Client: The target is 2-succinyl-6-hydroxy-2,4-cyclohexadiene-1-carboxylate synthase from Actinomycetes, possibly one domain of it: MSVAGPEDRVLPTPALAGHGSGVQLLDYDAVPGRSGAGGAPGSMLLLHGFGGDKTQLRPIGDALCPPGSVAVHPSLRAHGDSHQPAWGYSVLDFSADLHRVADILPDEVHLVGYSYGGLVAAVSAVTWGASRVRSLVVIDQSFDAHPALHEADEWAEGSLLRWTYDFGHLPDLLERLGVPVLVLAGADSRNILPDERERLAARGGTLRLETIRGSHADCYRNTAEITAAMRDFYQNGFPGIPGREIAEEGEVA

The starting minibinder is: MTMSKEELIEKAKKVLKKHPDDDDLKDVLFQLEDMNENMLEFIEIYPHAFDDPGIIAYLEKKMKE

Co-folded model of the target and the binder:
Amino acid sequence: MSVAGPEDRVLPTPALAGHGSGVQLLDYDAVPGRSGAGGAPGSMLLLHGFGGDKTQLRPIGDALCPPGSVAVHPSLRAHGDSHQPAWGYSVLDFSADLHRVADILPDEVHLVGYSYGGLVAAVSAVTWGASRVRSLVVIDQSFDAHPALHEADEWAEGSLLRWTYDFGHLPDLLERLGVPVLVLAGADSRNILPDERERLAARGGTLRLETIRGSHADCYRNTAEITAAMRDFYQNGFPGIPGREIAEEGEVA
Amino acid sequence: MTMSKEELIEKAKKVLKKHPDDDDLKDVLFQLEDMNENMLEFIEIYPHAFDDPGIIAYLEKKMKE
């Protein structure tokens, strides 16, 4: 059975003009940082989940993006007012769109992603590299091939790409690159299951796992709990990573 | 089924000969030819993350037109 063709999928129609010439086609907000102490140590790129849009993680960016930095909130392809091409819905296609948004970011960024946006963020961290991605926060997204059936059924309808591929090697790739990772798992999540949470917690490397209240569908709304965990991560979760320490002080702004 | 990067590039080029104004396919071809080392390593581990069933169906349709 082949994957349903692009014309069989119903996603939000973007308001932006067409695409195909390398032109940036994602709608986004770039929000100057206004956080207090203990936020991210620089600019942030925050990715919503399937069916969401650029507004979904706005409270997290507002709470954590420091003055002098920018929090960038795109709508992914086929979401909100972003382009909706007839094909190109692999995780690499989503990551490529974001690489074009990166032209408005400083050289180093902190990625935050919820659900599928977390998978896209993790792939971006691996493909962009640790010199570009200083940290990764994943909110309730499994790396295994079999997310919770209930939540997967709601998301996976019309998309085979996520279910065809097991991304279980992503934690190993991120650790090899030295990217600090915080995984926030909903206590009642059917996406990231308890046995995966146990495996991630047991890794003993640059990846940390914390449990937050809620299910897959609503845990991202626990802004105070999420930002408290993220503040601790930003202050205490960055081990000495080769390459990150060689940046010139005059180049860091 | 896995289609290598080189096989996809070759198929895309054949389609572009028949449909030289397909800007979406030109952009895909440019991205394929401009991949960095991290992306090439990622594709070696996850070859299906590159093999979008939608683009394969699109290329097959366009070759028949």

Consultant: Every structure and binding outcome here is a computational prediction, with no assay behind it.

Client: True or false: relative to the starting design, F42→Y/H48→F would favor binding.

Consultant: False; it is predicted to disfavor binding, so the start remains the current lead. The binder's F42, in helix 3, sits among the target's L92, V123, V126, T127, F167 and L170, while H48, in the following loop, touches target Y165. The variant has no reliable placement. A hydroxyl may suit that largely hydrophobic pocket poorly, but either substitution could be responsible.

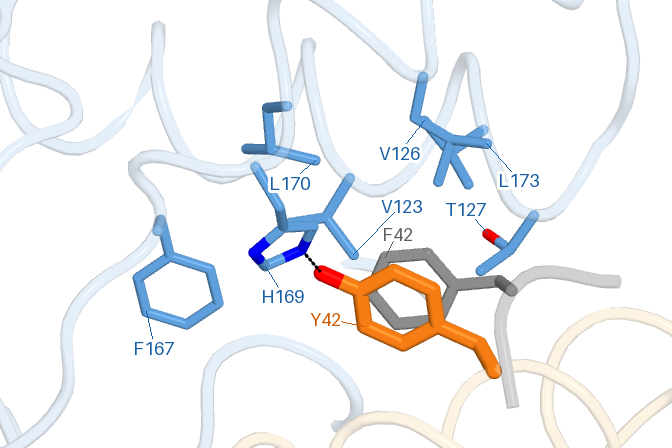
F42→Y near target V123, V126, T127, F167 and L170, with the old side chain gray, the new one orange and target residues blue. In every panel, a dashed line is a polar contact in that particular model; a bond that most other predictions lack is treated as absent in the text.

Client: Would ordering D23→M/M63→A give me a better binder than I have now?

Consultant: Yes, a better predicted binder, and it becomes the current lead. Neither binder position, in helices 2 and 4 respectively, holds a steady target contact before or after, so direct contacts don't explain the gain. The binder shifts, however: its D34 hydrogen-bonds to target H99, its F42 reaches target L173, and its A49 forms a backbone hydrogen bond with target L92. Bonds to the target backbone at G88 and L170 are lost.

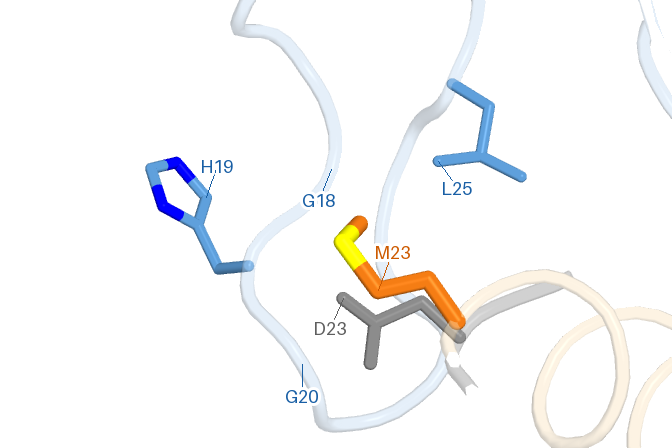
D23→M near target G18, H19, G20 and L25, with the old binder laid onto the new pose.

Client: How does F30→L/Y46→K compare with the current lead in affinity?

Consultant: Its predicted affinity falls far short. In the lead, the binder's F30 in helix 2 rests against target R100, and its loop residue Y46 lies on target D166 and F167 while hydrogen-bonding to the backbone of H169. No dependable complex emerges for the variant. Lysine probably cannot replace tyrosine's flat ring and hydroxyl, though its effect isn't isolated.

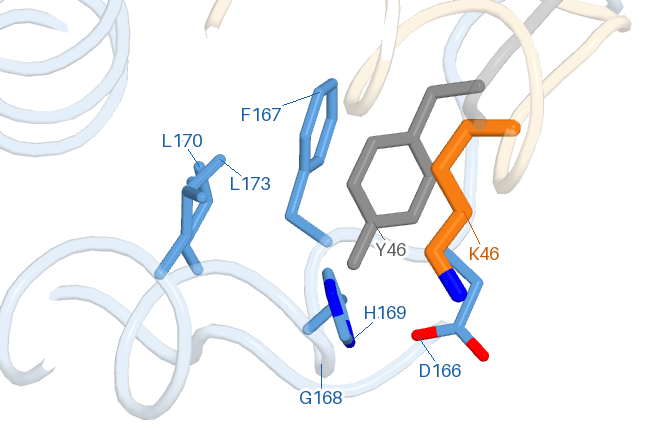
Y46→K beside target D166, F167, G168 and H169.

Client: What's the verdict on F30→A/N38→S/F50→L?

Consultant: Unfavorable, with much weaker predicted binding. The binder's F30, N38 in helix 3 and F50 in the loop lie against target R100, T127 and L92 respectively. All three shrink, and the binder's position becomes uncertain. Lost packing is a plausible cause, but the blame can't be divided.

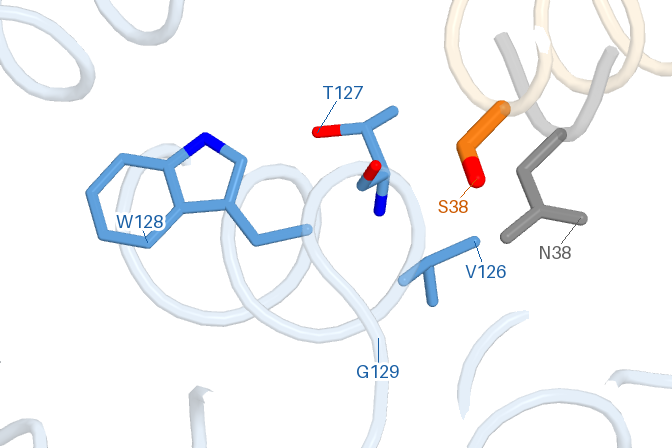
N38→S near target V126, T127, W128 and G129.

Client: Does N38→L/F42→W/Y46→L give better affinity than the current lead has?

Consultant: No, far poorer modelled affinity, with no convincing docking. On the binder, N38 loses its amide beside target T127, F42 grows inside the hydrophobic pocket, and Y46 loses its ring and hydroxyl beside target F167 and H169. Crowding and a missing hydrogen bond could both contribute.

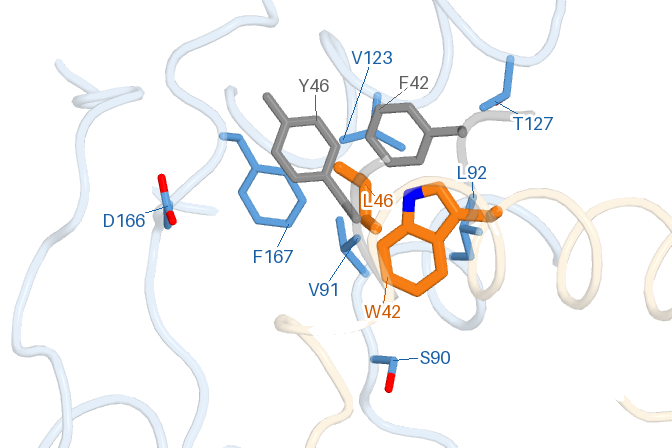
F42→W/Y46→L near target L92, V123, T127, D166 and F167, with the variant laid onto the earlier pose.

Client: Choose one label for F50→V: beneficial, detrimental, or neutral.

Consultant: Detrimental, and strongly so in the prediction. The binder's F50 leans on target L92, and valine alone is enough to leave the complex unresolved. I infer that a short, branched side chain can't supply the ring's packing, or that it changes the loop's shape.

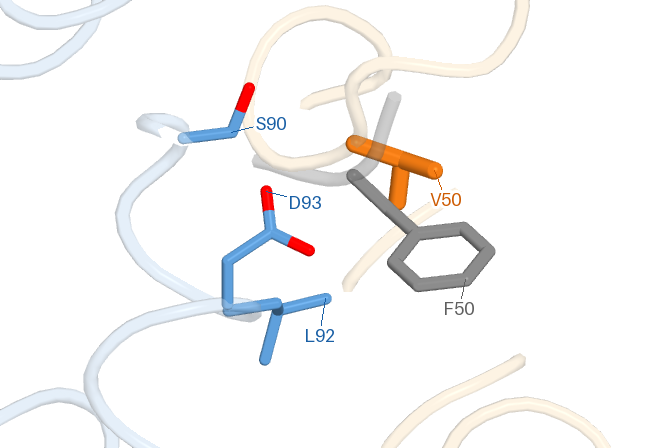
F50→V beside target S90, L92 and D93.

Client: True or false: E41→D/I55→Q would favor binding over the current lead.

Consultant: False; it is expected to disfavor binding greatly. The binder's E41, in helix 3, has no lasting target contact in the lead, whereas its I55, in helix 4, sits against target W87. The variant can't be placed with confidence. A polar amide may suit that ring poorly, and aspartate may weaken the helix.

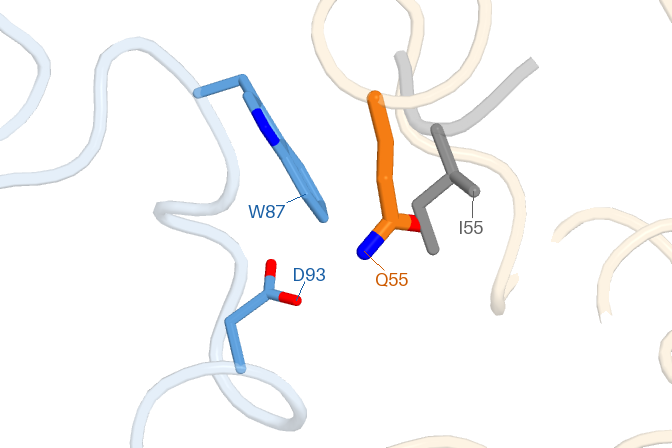
I55→Q near target W87 and D93, with the variant laid onto the earlier pose.

Client: Would ordering I55→A get me a better binder?

Consultant: No, a worse one by prediction. The binder's A55 still touches target W87, as isoleucine does, but its N36 loses a hydrogen bond to the backbone of target T127. The cost may therefore lie in how the binder sits overall.

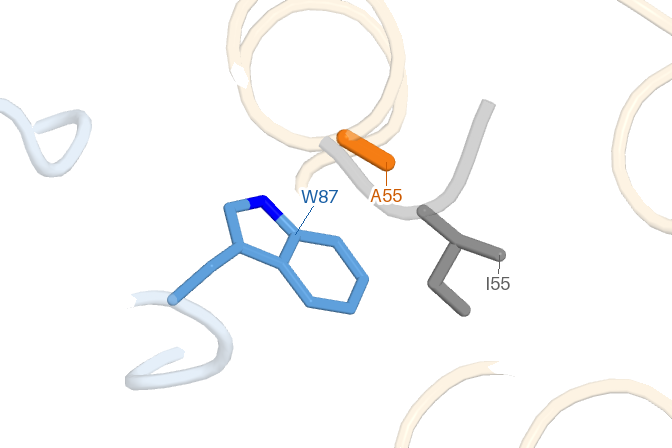
I55→A beside target W87.

Client: How does F42→L measure up to the current lead?

Consultant: It falls short in computed affinity. The binder's leucine keeps contact with target L92 and V123 but lets go of V126, T127, F167, L170 and L173. It apparently underfills the pocket, and a new hydrogen bond from binder N38 to the backbone of target V126 doesn't compensate.

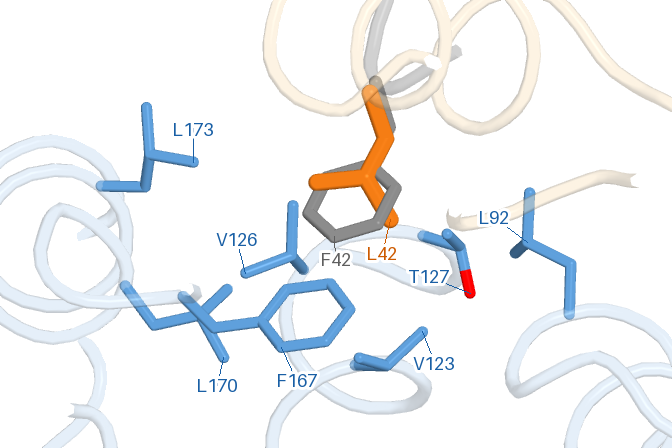
F42→L among target L92, V123, V126, T127, F167, L170 and L173.

Client: What's the verdict on I9→V/Q31→T/D52→Q?

Consultant: Favorable: predicted binding improves, making this the current lead. In binder helix 2, T31 keeps glutamine's contact with target A96 but drops its hydrogen bond to D93. Binder positions 9 and 52, in helices 1 and 4, have no steady target partner before or after. Binder D24 gains packing against target P85 and A86 and a bond to the A86 backbone, while binder N36 loses its bond to target T127. That adjustment may help, but no single substitution earns the credit.

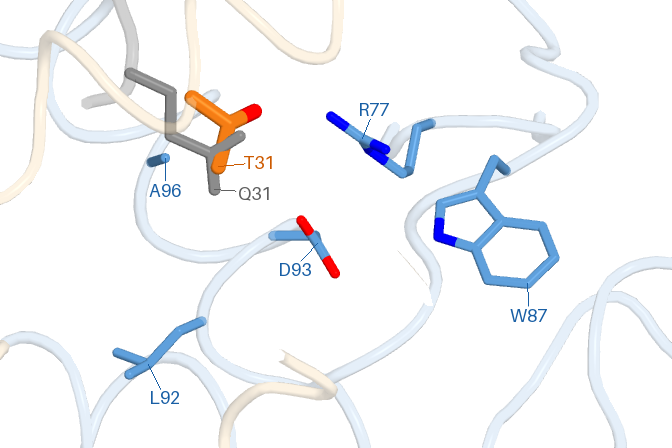
Q31→T near target R77, W87, L92, D93 and A96.

Client: Does T31→M give better affinity than the current lead has?

Consultant: No, much poorer predicted affinity. The binder's T31 rests on target A96, and with methionine no trustworthy arrangement appears. Length alone seems an unlikely cause, since glutamine fits here. This spot near the target's charged D93 may prefer a polar side chain.

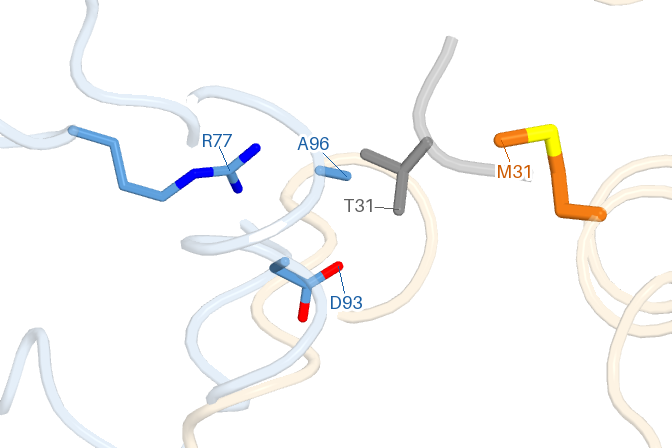
T31→M near target R77, D93 and A96, with the variant laid onto the earlier pose.

Client: Is M23→A/D27→N/D51→Y beneficial, detrimental, or neutral?

Consultant: Detrimental, as modelled. The binder gives up salt bridges from D27 in helix 2 to target R77 and from D51 in the loop to target R162. Its N27 only grazes the target, its Y51 meets target W87 and bonds through its backbone to S90, and position 23 stays without a steady contact. The lost charge pairs probably outweigh those gains and any relief of repulsion between binder D27 and target D97.

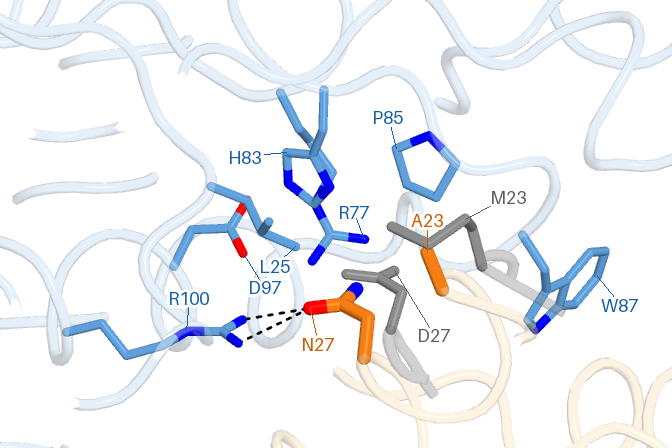
M23→A/D27→N near target L25, R77, H83, P85 and D97.

Client: True or false: K26→E/F42→K would favor binding over the current lead.

Consultant: False; predicted binding is far weaker, with no settled binding mode. The binder's K26, in helix 2, has no regular target contact, but its F42 fills the hydrophobic pocket. Burying a charge there is the likelier problem, although the charge reversal at 26 may contribute.

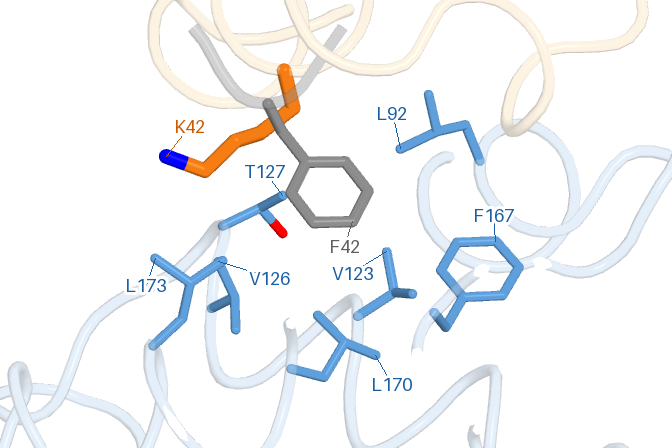
F42→K among target L92, V123, V126, F167, L170 and L173.

Client: Would ordering I55→A on the current lead give me a better binder?

Consultant: Yes, this time a better predicted binder, and it is carried forward. The binder's A55 keeps the contact with target W87, while its A49 loses one with target F167, which doesn't explain a gain. The background now includes I9→V/Q31→T/D52→Q and already lacks the N36 hydrogen bond that the earlier alanine variant loses, so the substitution may have less to cost.

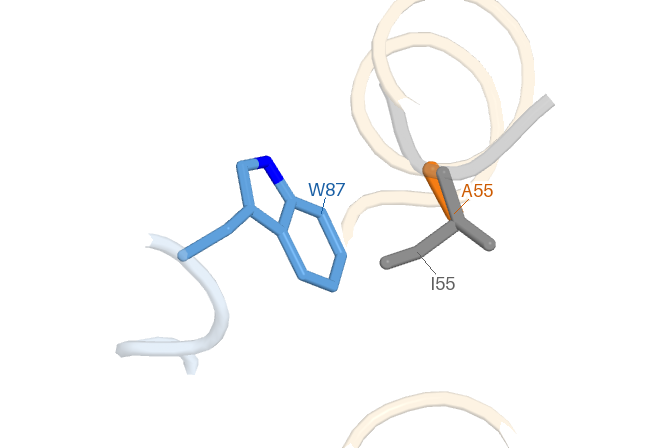
I55→A beside target W87.

Client: How does V15→A/F30→A/T31→E compare with the current lead?

Consultant: It outperforms it in predicted affinity and takes its place. Binder position 15, in helix 1, has no steady target contact either way. The binder's F30 lies against target A96 and R100, whereas A30 merely brushes V23 and R100. Its E31 keeps threonine's packing against target D93 and A96, despite sharing D93's charge. The backbone of binder D27 gains a hydrogen bond to target R100, while bonds to target A86 and H99 disappear. Removing the ring may give R100 room, but the substitutions can't be separated.

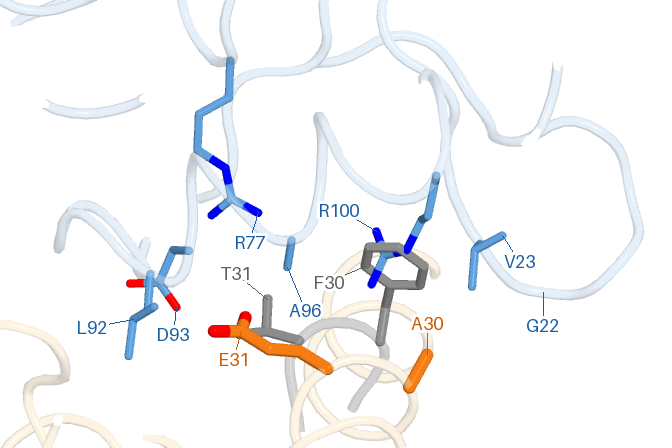
F30→A/T31→E near target V23, D93, A96 and R100.

Client: What's the verdict on E31→D/F42→S?

Consultant: Unfavorable, with far weaker computed binding and no credible pose. Serine at binder position 42 would leave the pocket around target V123, F167 and L170 largely empty. Aspartate at 31 keeps a negative charge near target D93 with less reach for packing against A96. Either could hurt.

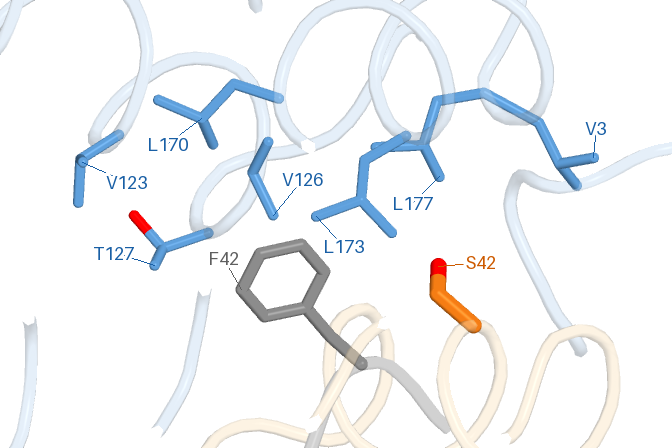
F42→S among target V123, V126, T127, L170 and L173.

Client: Does F42→T/Y46→K/H48→F give better affinity than the current lead has?

Consultant: No, far poorer expected affinity. Besides F42 in the pocket, the lead uses its Y46 to hydrogen-bond to the target backbone at F167, G168 and H169. Its H48 bonds to the backbone of target D166 and touches W163 and F167. The variant has no well-defined placement, plausibly because it disturbs the pocket and its rim together.

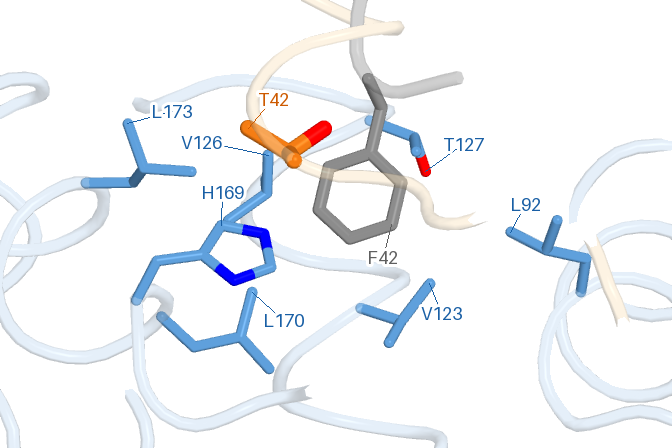
F42→T among target L92, V123, V126, T127, L170 and L173.

Client: Which design is best overall?

Consultant: The lead that adds V15→A/F30→A/T31→E, which is predicted to bind far better than the start and has a confidently modelled interface. Altogether it carries I9→V/V15→A/D23→M/F30→A/Q31→E/D52→Q/I55→A/M63→A.

Its sequence is: MTMSKEELVEKAKKALKKHPDDMDLKDVLAELEDMNENMLEFIEIYPHAFDQPGAIAYLEKKAKE

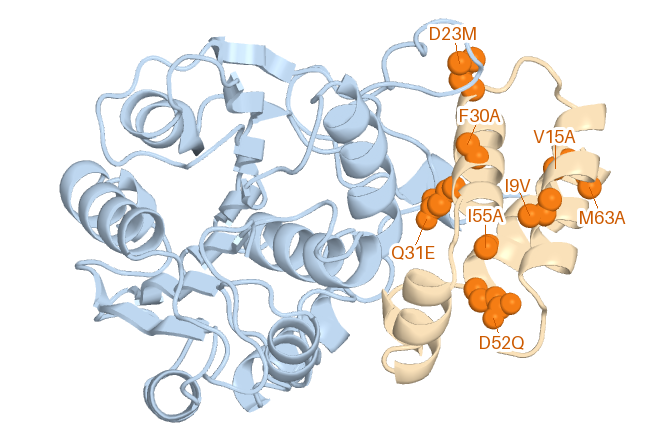
The whole final complex, with the target pale blue, the binder pale orange and side chains that differ from the start as orange spheres.

Client: What does this target want from a binder?

Consultant: The predictions favor phenylalanine at binder position 42, filling the pocket of target V123, V126, T127, F167, L170 and L173. Leucine alone does worse, and every larger, polar or charged replacement tried also loses, though alongside other substitutions. At the rim, the binder's Y46 and H48 offer rings that hydrogen-bond to the target backbone from D166 to H169, while its A49 pairs with the backbone of target L92.

Target W87 gathers the binder's V28, F50, A55 and Y58. The predictions support keeping the ring at 50 and a nonpolar residue at 55, where the choice between isoleucine and alanine depends on the background.

On binder helix 2, M23 ends up against target G22, V23 and Q24, and the acidic D27 pairs with target R100 and bonds to Q24. Position 30 can be small, and 31 accommodates glutamine, threonine or glutamate. The predictions argue against methionine at 31, valine at 50, replacing F42 or Y46 and, more tentatively, removing the charges at 27 and 51 together.